Client: This site on a glutaredoxin domain-containing protein from Hanseniaspora mixes greasy side chains with charged groups and exposed backbone. How can an antibody Fv cover the former without stranding the latter away from water?

The target: MPITYEQAKAEVEQIISSNKLVLFTASWCPDCVYVKEVLTKHDVLDKFFVWELANYEKGSDDFKTYCKVWFEQACGQQNIPLLFTDGVYFGTEHQIRSWEKNDKIEKNINKFFH

The starting Fv: VH: QVQLQQSGPGLVKPSGTLSLTCAVSGADDDVVYLLSWVRQSPGRGLEWIGGINSLGSTYYSPSLKSRVTMSVDQPKNQFSLHLTSVTAADTAVYYCARTEPQTAYWGQGTLVTVSS VL: DIQLTQSPSSLSVSVGDRVTITCRASQAIFNFLAWYQQKPGKAPKLLLYAASRLASGVPSRFSGSGSGTDFTLTISSLQPEDFATYYCQHYYLPIFFGGGTKVEIK

Computed backbone of the complex, before any changes:
Amino acid sequence: MPITYEQAKAEVEQIISSNKLVLFTASWCPDCVYVKEVLTKHDVLDKFFVWELANYEKGSDDFKTYCKVWFEQACGQQNIPLLFTDGVYFGTEHQIRSWEKNDKIEKNINKFFH
Amino acid sequence: QVQLQQSGPGLVKPSGTLSLTCAVSGADDDVVYLLSWVRQSPGRGLEWIGGINSLGSTYYSPSLKSRVTMSVDQPKNQFSLHLTSVTAADTAVYYCARTEPQTAYWGQGTLVTVSS
Amino acid sequence: DIQLTQSPSSLSVSVGDRVTITCRASQAIFNFLAWYQQKPGKAPKLLLYAASRLASGVPSRFSGSGSGTDFTLTISSLQPEDFATYYCQHYYLPIFFGGGTKVEIK
């Protein structure tokens, strides 16, 4: 069943509107694995709705393509992982690497709940 | 405290190149951001010219993209605009801005007049 | 490209009035909308982001609503310092501003 761009967009927008923290990932993505490992290390991964591309539509190139178009428009890039709080894009693996290096993971994540 | 300080000439001849620089100080470099140039003609509204995000990707307004380039000098924390082939229609106050997920910072504005 | 249309283009109002400004997007933009306030000779100041969330230090008399294509900025009781021009801006790339709404003294 072909999916439209508007349907893919609506699904992604519903996820970021329905969850305080969202992490867009794919299980094959090394940067996504890194982010999950760091957030797990700091006991904050359970605060995230973890979205997994592999679970969505197995083998659907249209859905993956449409998500990348949306990511470019919303975040200025097509690559995952992408992190959202309250519908607002706030980071990628680059922010998580920097926060881990500077011991800011827990501080920055917990700030979103105040 | 994050501060944006603009510099560059306020008078440019027609067909010349408008060049402005924005120095960013006090900014947290481990957050997502977009550095933008925005202009405002006398008696008109705000017009986004383009920007460079924290990953170095550039985006330009469709109406200006053939004449605009932007660059960042990370060691100097400087962000530059170049607009070529200017006409009187490019006379405006030019602002640099840094937008972050929950806040925005703006430069002081630079009036650039295109006149012979 | 996603255009923004603001209305009205200007308002004449008195201190204490409830002010409503609208912004319409040519395509759905979810809640990716900001509101800015600008006074003469000054840079714009962020009031709201994500359509309805107040920026730090912004008085609670400012509120925003909407999702999709139709958005509203409301000032519940206008204060003397609120006479200014207000702009909506979406932040899907490429970014666009609305045409502005000038709120001036009656």

Consultant: We can compare candidates with the reference, the best design so far, numbering each chain sequentially. All structures and binding effects are model predictions, and experiments might disagree. Binder residues carry VH or VL; the rest are the target's.

Client: VL Tyr92 hydrogen-bonds to Glu13 and Trp70 and lies against Trp70, Gln73 and Ala74. What's Y92P likely to do to binding?

Consultant: Likely diminish it. Proline touches only Ala74 and the pose shifts, perhaps because it constrains the loop.

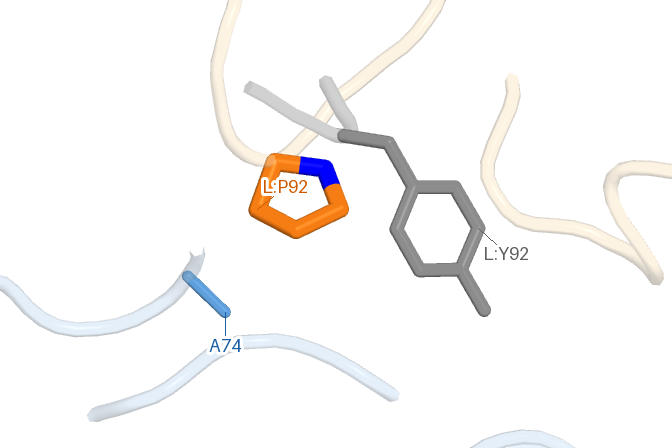
VL Y92P near Ala74, with the old side chain gray, the new orange and target residues blue. Each close-up shows one of several predicted models, with close polar atoms joined by dashes; only those that persist from model to model count as bonds in the text.

Client: VL Phe30 rests on Glu13, Ile16 and Ser17. Does F30L damage the interface?

Consultant: Yes, binding likely suffers. Leucine loses Ile16, suggesting it covers this helix less well than a ring.

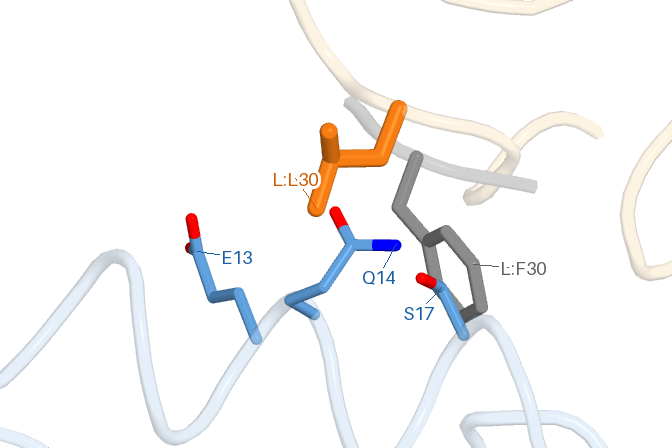
VL F30L beside Glu13, Gln14 and Ser17.

Client: VL Leu93 makes a backbone-to-backbone hydrogen bond with Gln73. How does L93V look?

Consultant: Very poor: predicted binding drops sharply, and no reliable pose emerges. Branching next to the backbone may distort the loop.

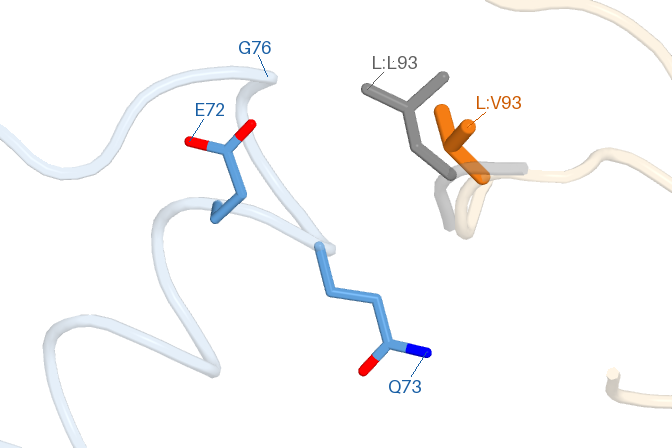
VL L93V with Glu72, Gln73 and Gly76.

Client: VH Tyr59 packs against Glu72 and Gly76, hydrogen-bonding to both. What should Y59W do?

Consultant: Likely enhance binding, so it enters the reference. Tryptophan keeps only the Gly76 packing; its broad face may suit the backbone that glycine leaves exposed.

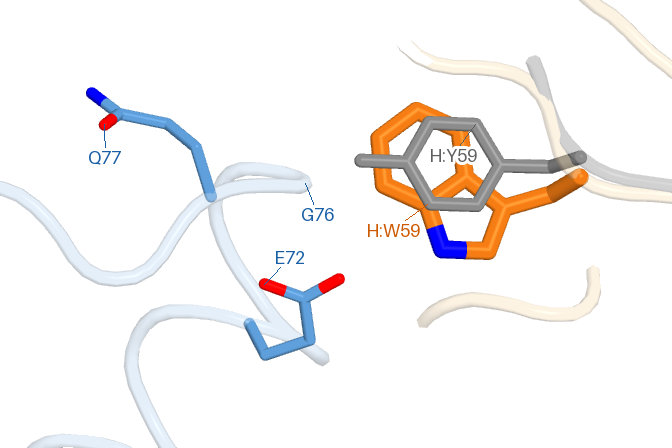
VH Y59W with Glu72, Gly76 and Gln77.

Client: With VH Trp59 on Gly76, would W59R hurt?

Consultant: Yes, binding likely weakens, although arginine forms a salt bridge with Glu72 and bonds to the Gly76 backbone. Flat coverage seems worth more here than polar links.

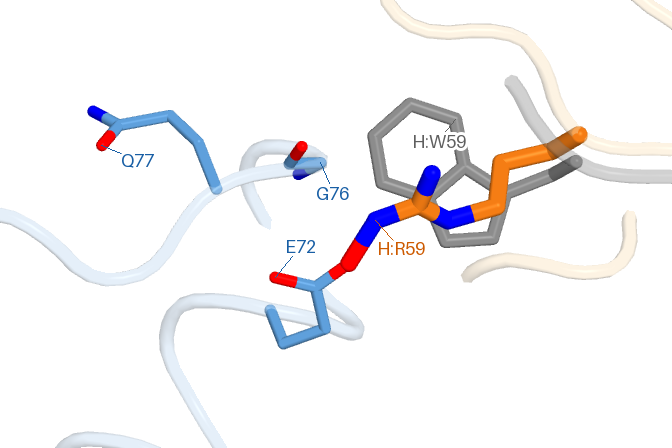
VH W59R with Glu72, Gly76 and Gln77.

Client: VH Val32 touches Tyr89, Phe90, Gly91 and Gln95, and VL Phe30 still meets Glu13, Ile16 and Ser17. How does VH V32T + VL F30Y look?

Consultant: Promising: predicted binding improves, and both are kept. The pose shifts, with VH Thr32 packing on Tyr89 and Phe90 and hydrogen-bonding to the Phe90 backbone, and VL Tyr30 covering Glu13, Gln14 and Ser17. Both hydroxyls plausibly suit polar surroundings, but this candidate cannot divide the credit.

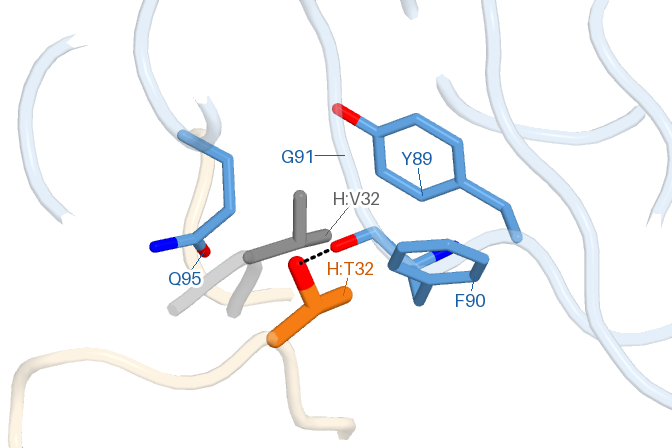
VH V32T with Tyr89, Phe90, Gly91 and Gln95.

Client: VL Phe32 now sits against Glu13, Ile16, Ser17 and Gly87. What's expected of F32Q?

Consultant: Much weaker binding, without a dependable pose. A flexible amide probably cannot replace the nonpolar ring against Ile16.

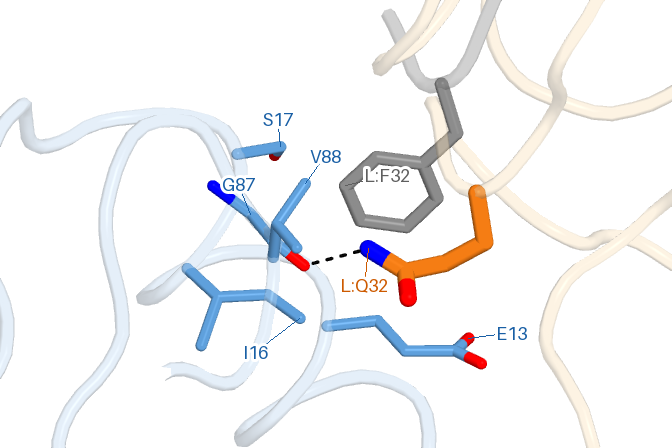
VL F32Q among Glu13, Ile16, Ser17 and Gly87.

Client: VL Tyr92 currently packs on Trp70 and Ala74. Can you tell me whether Y92R harms the interface?

Consultant: No, it likely benefits binding greatly, and joins the reference. Arginine lies against Trp70, while VL Ala50 reaches Asp86 and VL Leu93 gains a backbone bond to Gln73. Removing the ring may let neighbors settle.

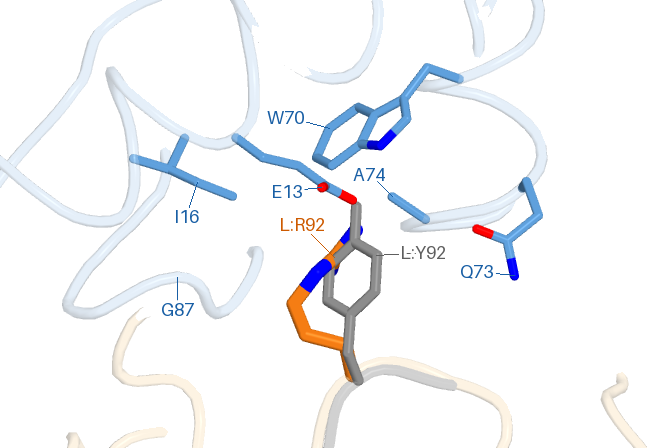
VL Y92R near Trp70, Gln73 and Ala74.

Client: VL Arg53 pairs with Asp86 but sits near the like-charged Lys20. How does R53P look?

Consultant: Unremarkable, with predicted binding about the same, so arginine stays. Proline makes no lasting contact; the lost attraction and repulsion may cancel.

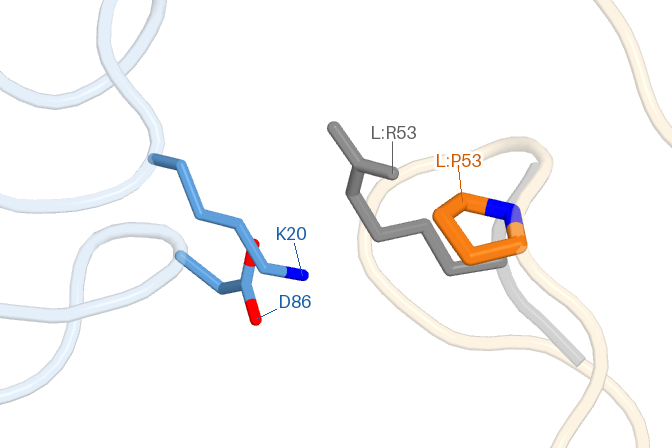
VL R53P with Lys20 and Asp86.

Client: VH Pro101 touches Thr85 and Phe112. What's P101L likely to do?

Consultant: Likely diminish binding. Leucine meets Phe90 and Phe112, but the salt bridge from VL Arg53 to Asp86 disappears. Proline's compact rigidity may help seat both chains.

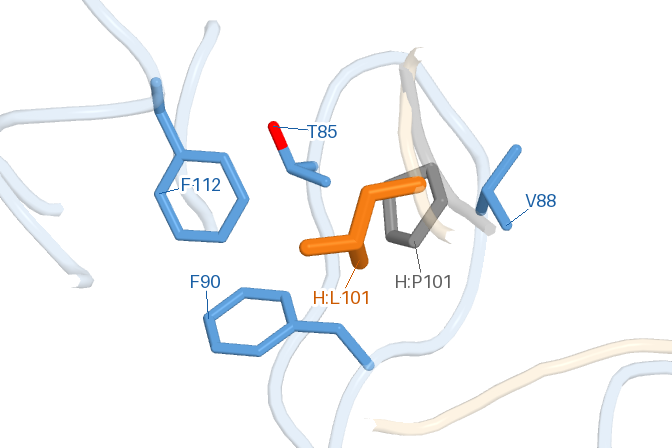
VH P101L with Thr85, Phe90 and Phe112.

Client: VL Phe32 now contacts Ile16, Ser17 and Gly87. Does F32Y cost anything?

Consultant: Yes, binding likely suffers badly. Tyrosine keeps those partners, though VL Tyr30 loses Gln14. The contacts hardly explain so large a drop; perhaps this spot tolerates polar groups poorly.

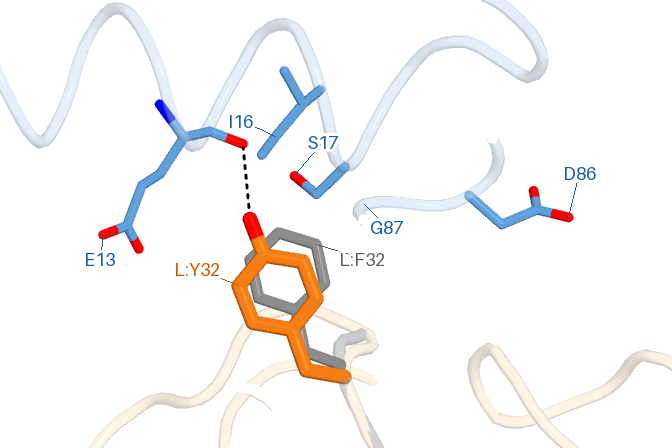
VL F32Y with Ile16, Ser17 and Gly87.

Client: VL Leu93 bonds to Gln73 through its backbone. How does L93P look?

Consultant: Poor; predicted binding deteriorates although the bond survives. Like valine, proline restricts the backbone, which may strain the loop.

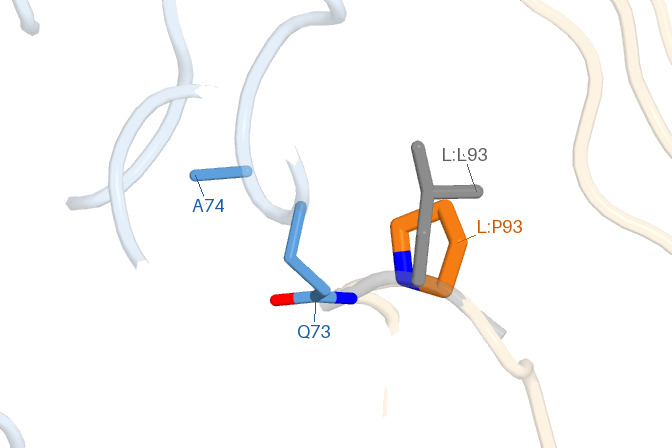
VL L93P beside Gln73 and Ala74.

Client: VL Tyr91 hydrogen-bonds to the Asp86 backbone and rests on Val88. What would Y91I do to binding?

Consultant: Likely little, so tyrosine stays. Isoleucine only grazes Val88, but new contacts may compensate: VL Phe32 reaches Glu13 and VL Arg92 bonds to the Gly87 backbone.

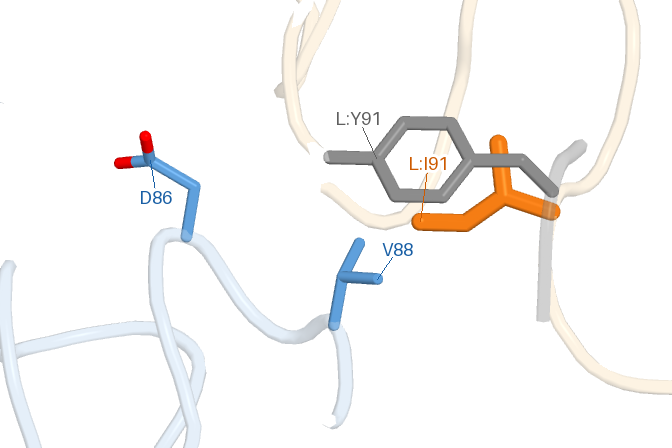
VL Y91I with Asp86 and Val88.

Client: VH Asp30 hydrogen-bonds with Gln95, Ser98 and Trp99 and pairs with Lys104, while VH Asn53 bonds to the Cys75 backbone. Is D30F + N53E damaging?

Consultant: Yes, binding likely suffers severely, and no convincing pose remains. Phenylalanine cannot form the salt bridge, and glutamate lacks asparagine's hydrogen-bond donor. Either or both could be responsible.

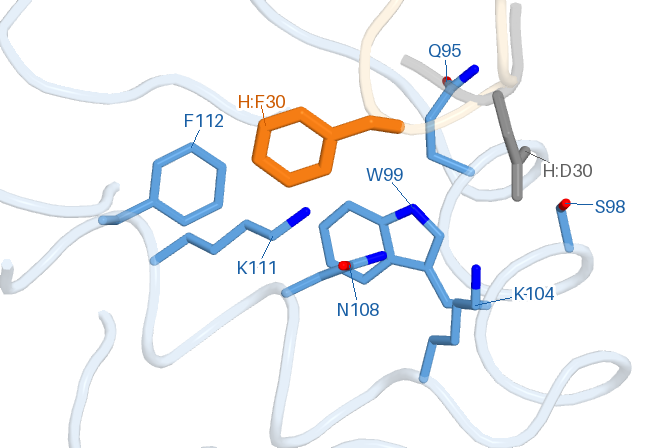
VH D30F with Gln95, Ser98, Trp99 and Lys104.

Client: VL Arg92 lies against Trp70. How does R92T look?

Consultant: Neutral, with predicted binding essentially unchanged; arginine stays. Threonine just brushes Gly87, and VL Leu93 loses its Gln73 bond. The earlier gain therefore probably owed more to shedding tyrosine than to adding charge.

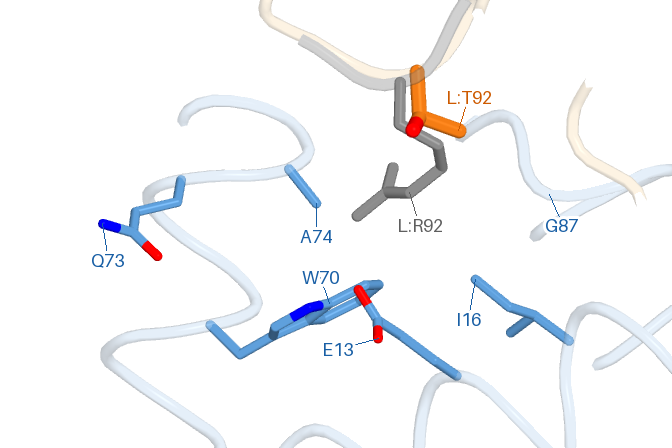
VL R92T near Trp70 and Gly87.

Client: VH Pro101 meets Thr85 and Phe112, and VL Tyr91 meets Asp86 and Val88. What's VH P101R + VL Y91F likely to do?

Consultant: Likely diminish binding drastically, leaving no trustworthy pose. Arginine brings bulk and charge to a largely nonpolar patch, and phenylalanine removes a hydroxyl, but their effects cannot be separated.

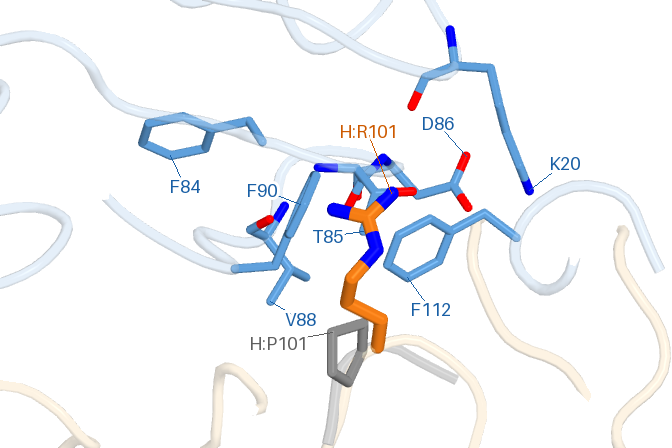
VH P101R overlaid on the reference pose, near Thr85, Phe90 and Phe112.

Client: VH Leu55 leans on Tyr89. Would L55N impair the interface?

Consultant: No, binding likely holds, though leucine stays. Asparagine skims Cys75, Gly76 and Gln77, and VH Ser57 gains a bond to the Gly76 backbone. The Tyr89 contact appears replaceable.

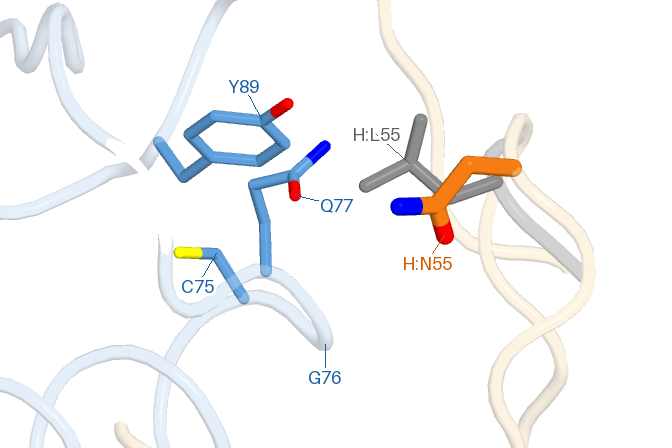
VH L55N with Cys75, Gly76, Gln77 and Tyr89.

Client: VL Tyr30 covers Glu13, Gln14 and Ser17. How does Y30F look?

Consultant: Very poor; predicted binding falls steeply, with no credible pose. This isolates the hydroxyl, which seems important on this polar helix face in the present design, though the contacts don't reveal why.

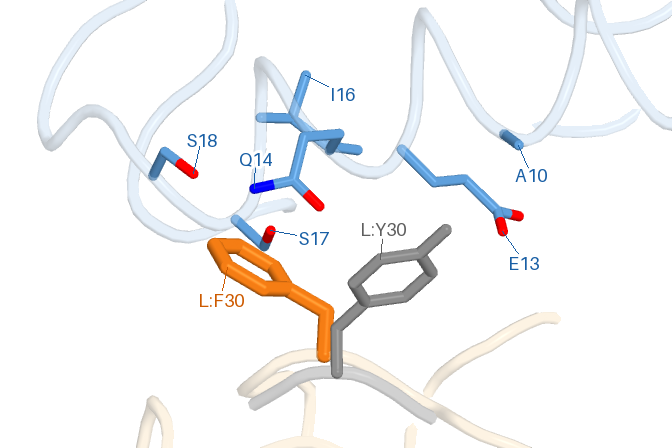
VL Y30F overlaid on the reference pose, near Glu13, Gln14 and Ser17.

Client: Which design comes out best?

Consultant: The one carrying VH V32T + Y59W and VL F30Y + Y92R. It has a confidently modelled interface and is predicted to bind far better than the start.

Its sequence: VH: QVQLQQSGPGLVKPSGTLSLTCAVSGADDDVTYLLSWVRQSPGRGLEWIGGINSLGSTWYSPSLKSRVTMSVDQPKNQFSLHLTSVTAADTAVYYCARTEPQTAYWGQGTLVTVSS VL: DIQLTQSPSSLSVSVGDRVTITCRASQAIYNFLAWYQQKPGKAPKLLLYAASRLASGVPSRFSGSGSGTDFTLTISSLQPEDFATYYCQHYRLPIFFGGGTKVEIK

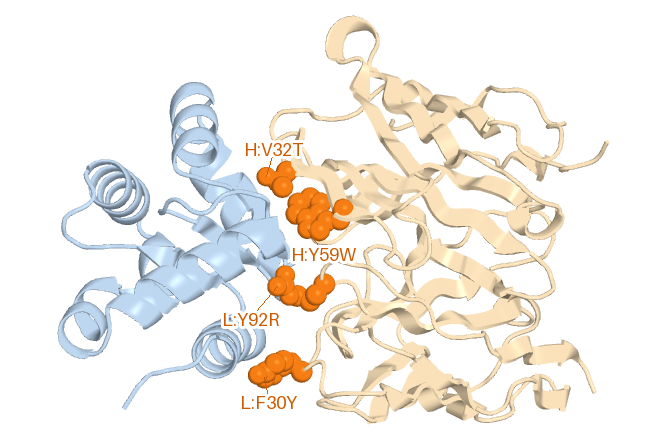
The final complex, with the target pale blue, the binder pale orange and changed side chains as orange spheres.

Client: So what does this target want from a binder?

Consultant: The predictions favor three well-matched rings: tyrosine at VL 30 over Glu13, Gln14 and Ser17, phenylalanine at VL 32 against Ile16, and tryptophan at VH 59 over Gly76. They also favor compact proline at VH 101 by Phe112, leucine at VL 93 by Gln73, and arginine or threonine at VL 92.

VH Asp30, Thr32 and Asn53 supply polar links to Lys104 and the Phe90 and Cys75 backbones, though they are only changed in pairs. VH 55, VL 53 and VL 91 each tolerate the one replacement tried alone.

The predictions argue against polar groups at VL 32, losing the hydroxyl at VL 30, proline at VL 92 or 93, valine at VL 93, larger side chains at VH 101, and trading the ring at VH 59 for a salt bridge.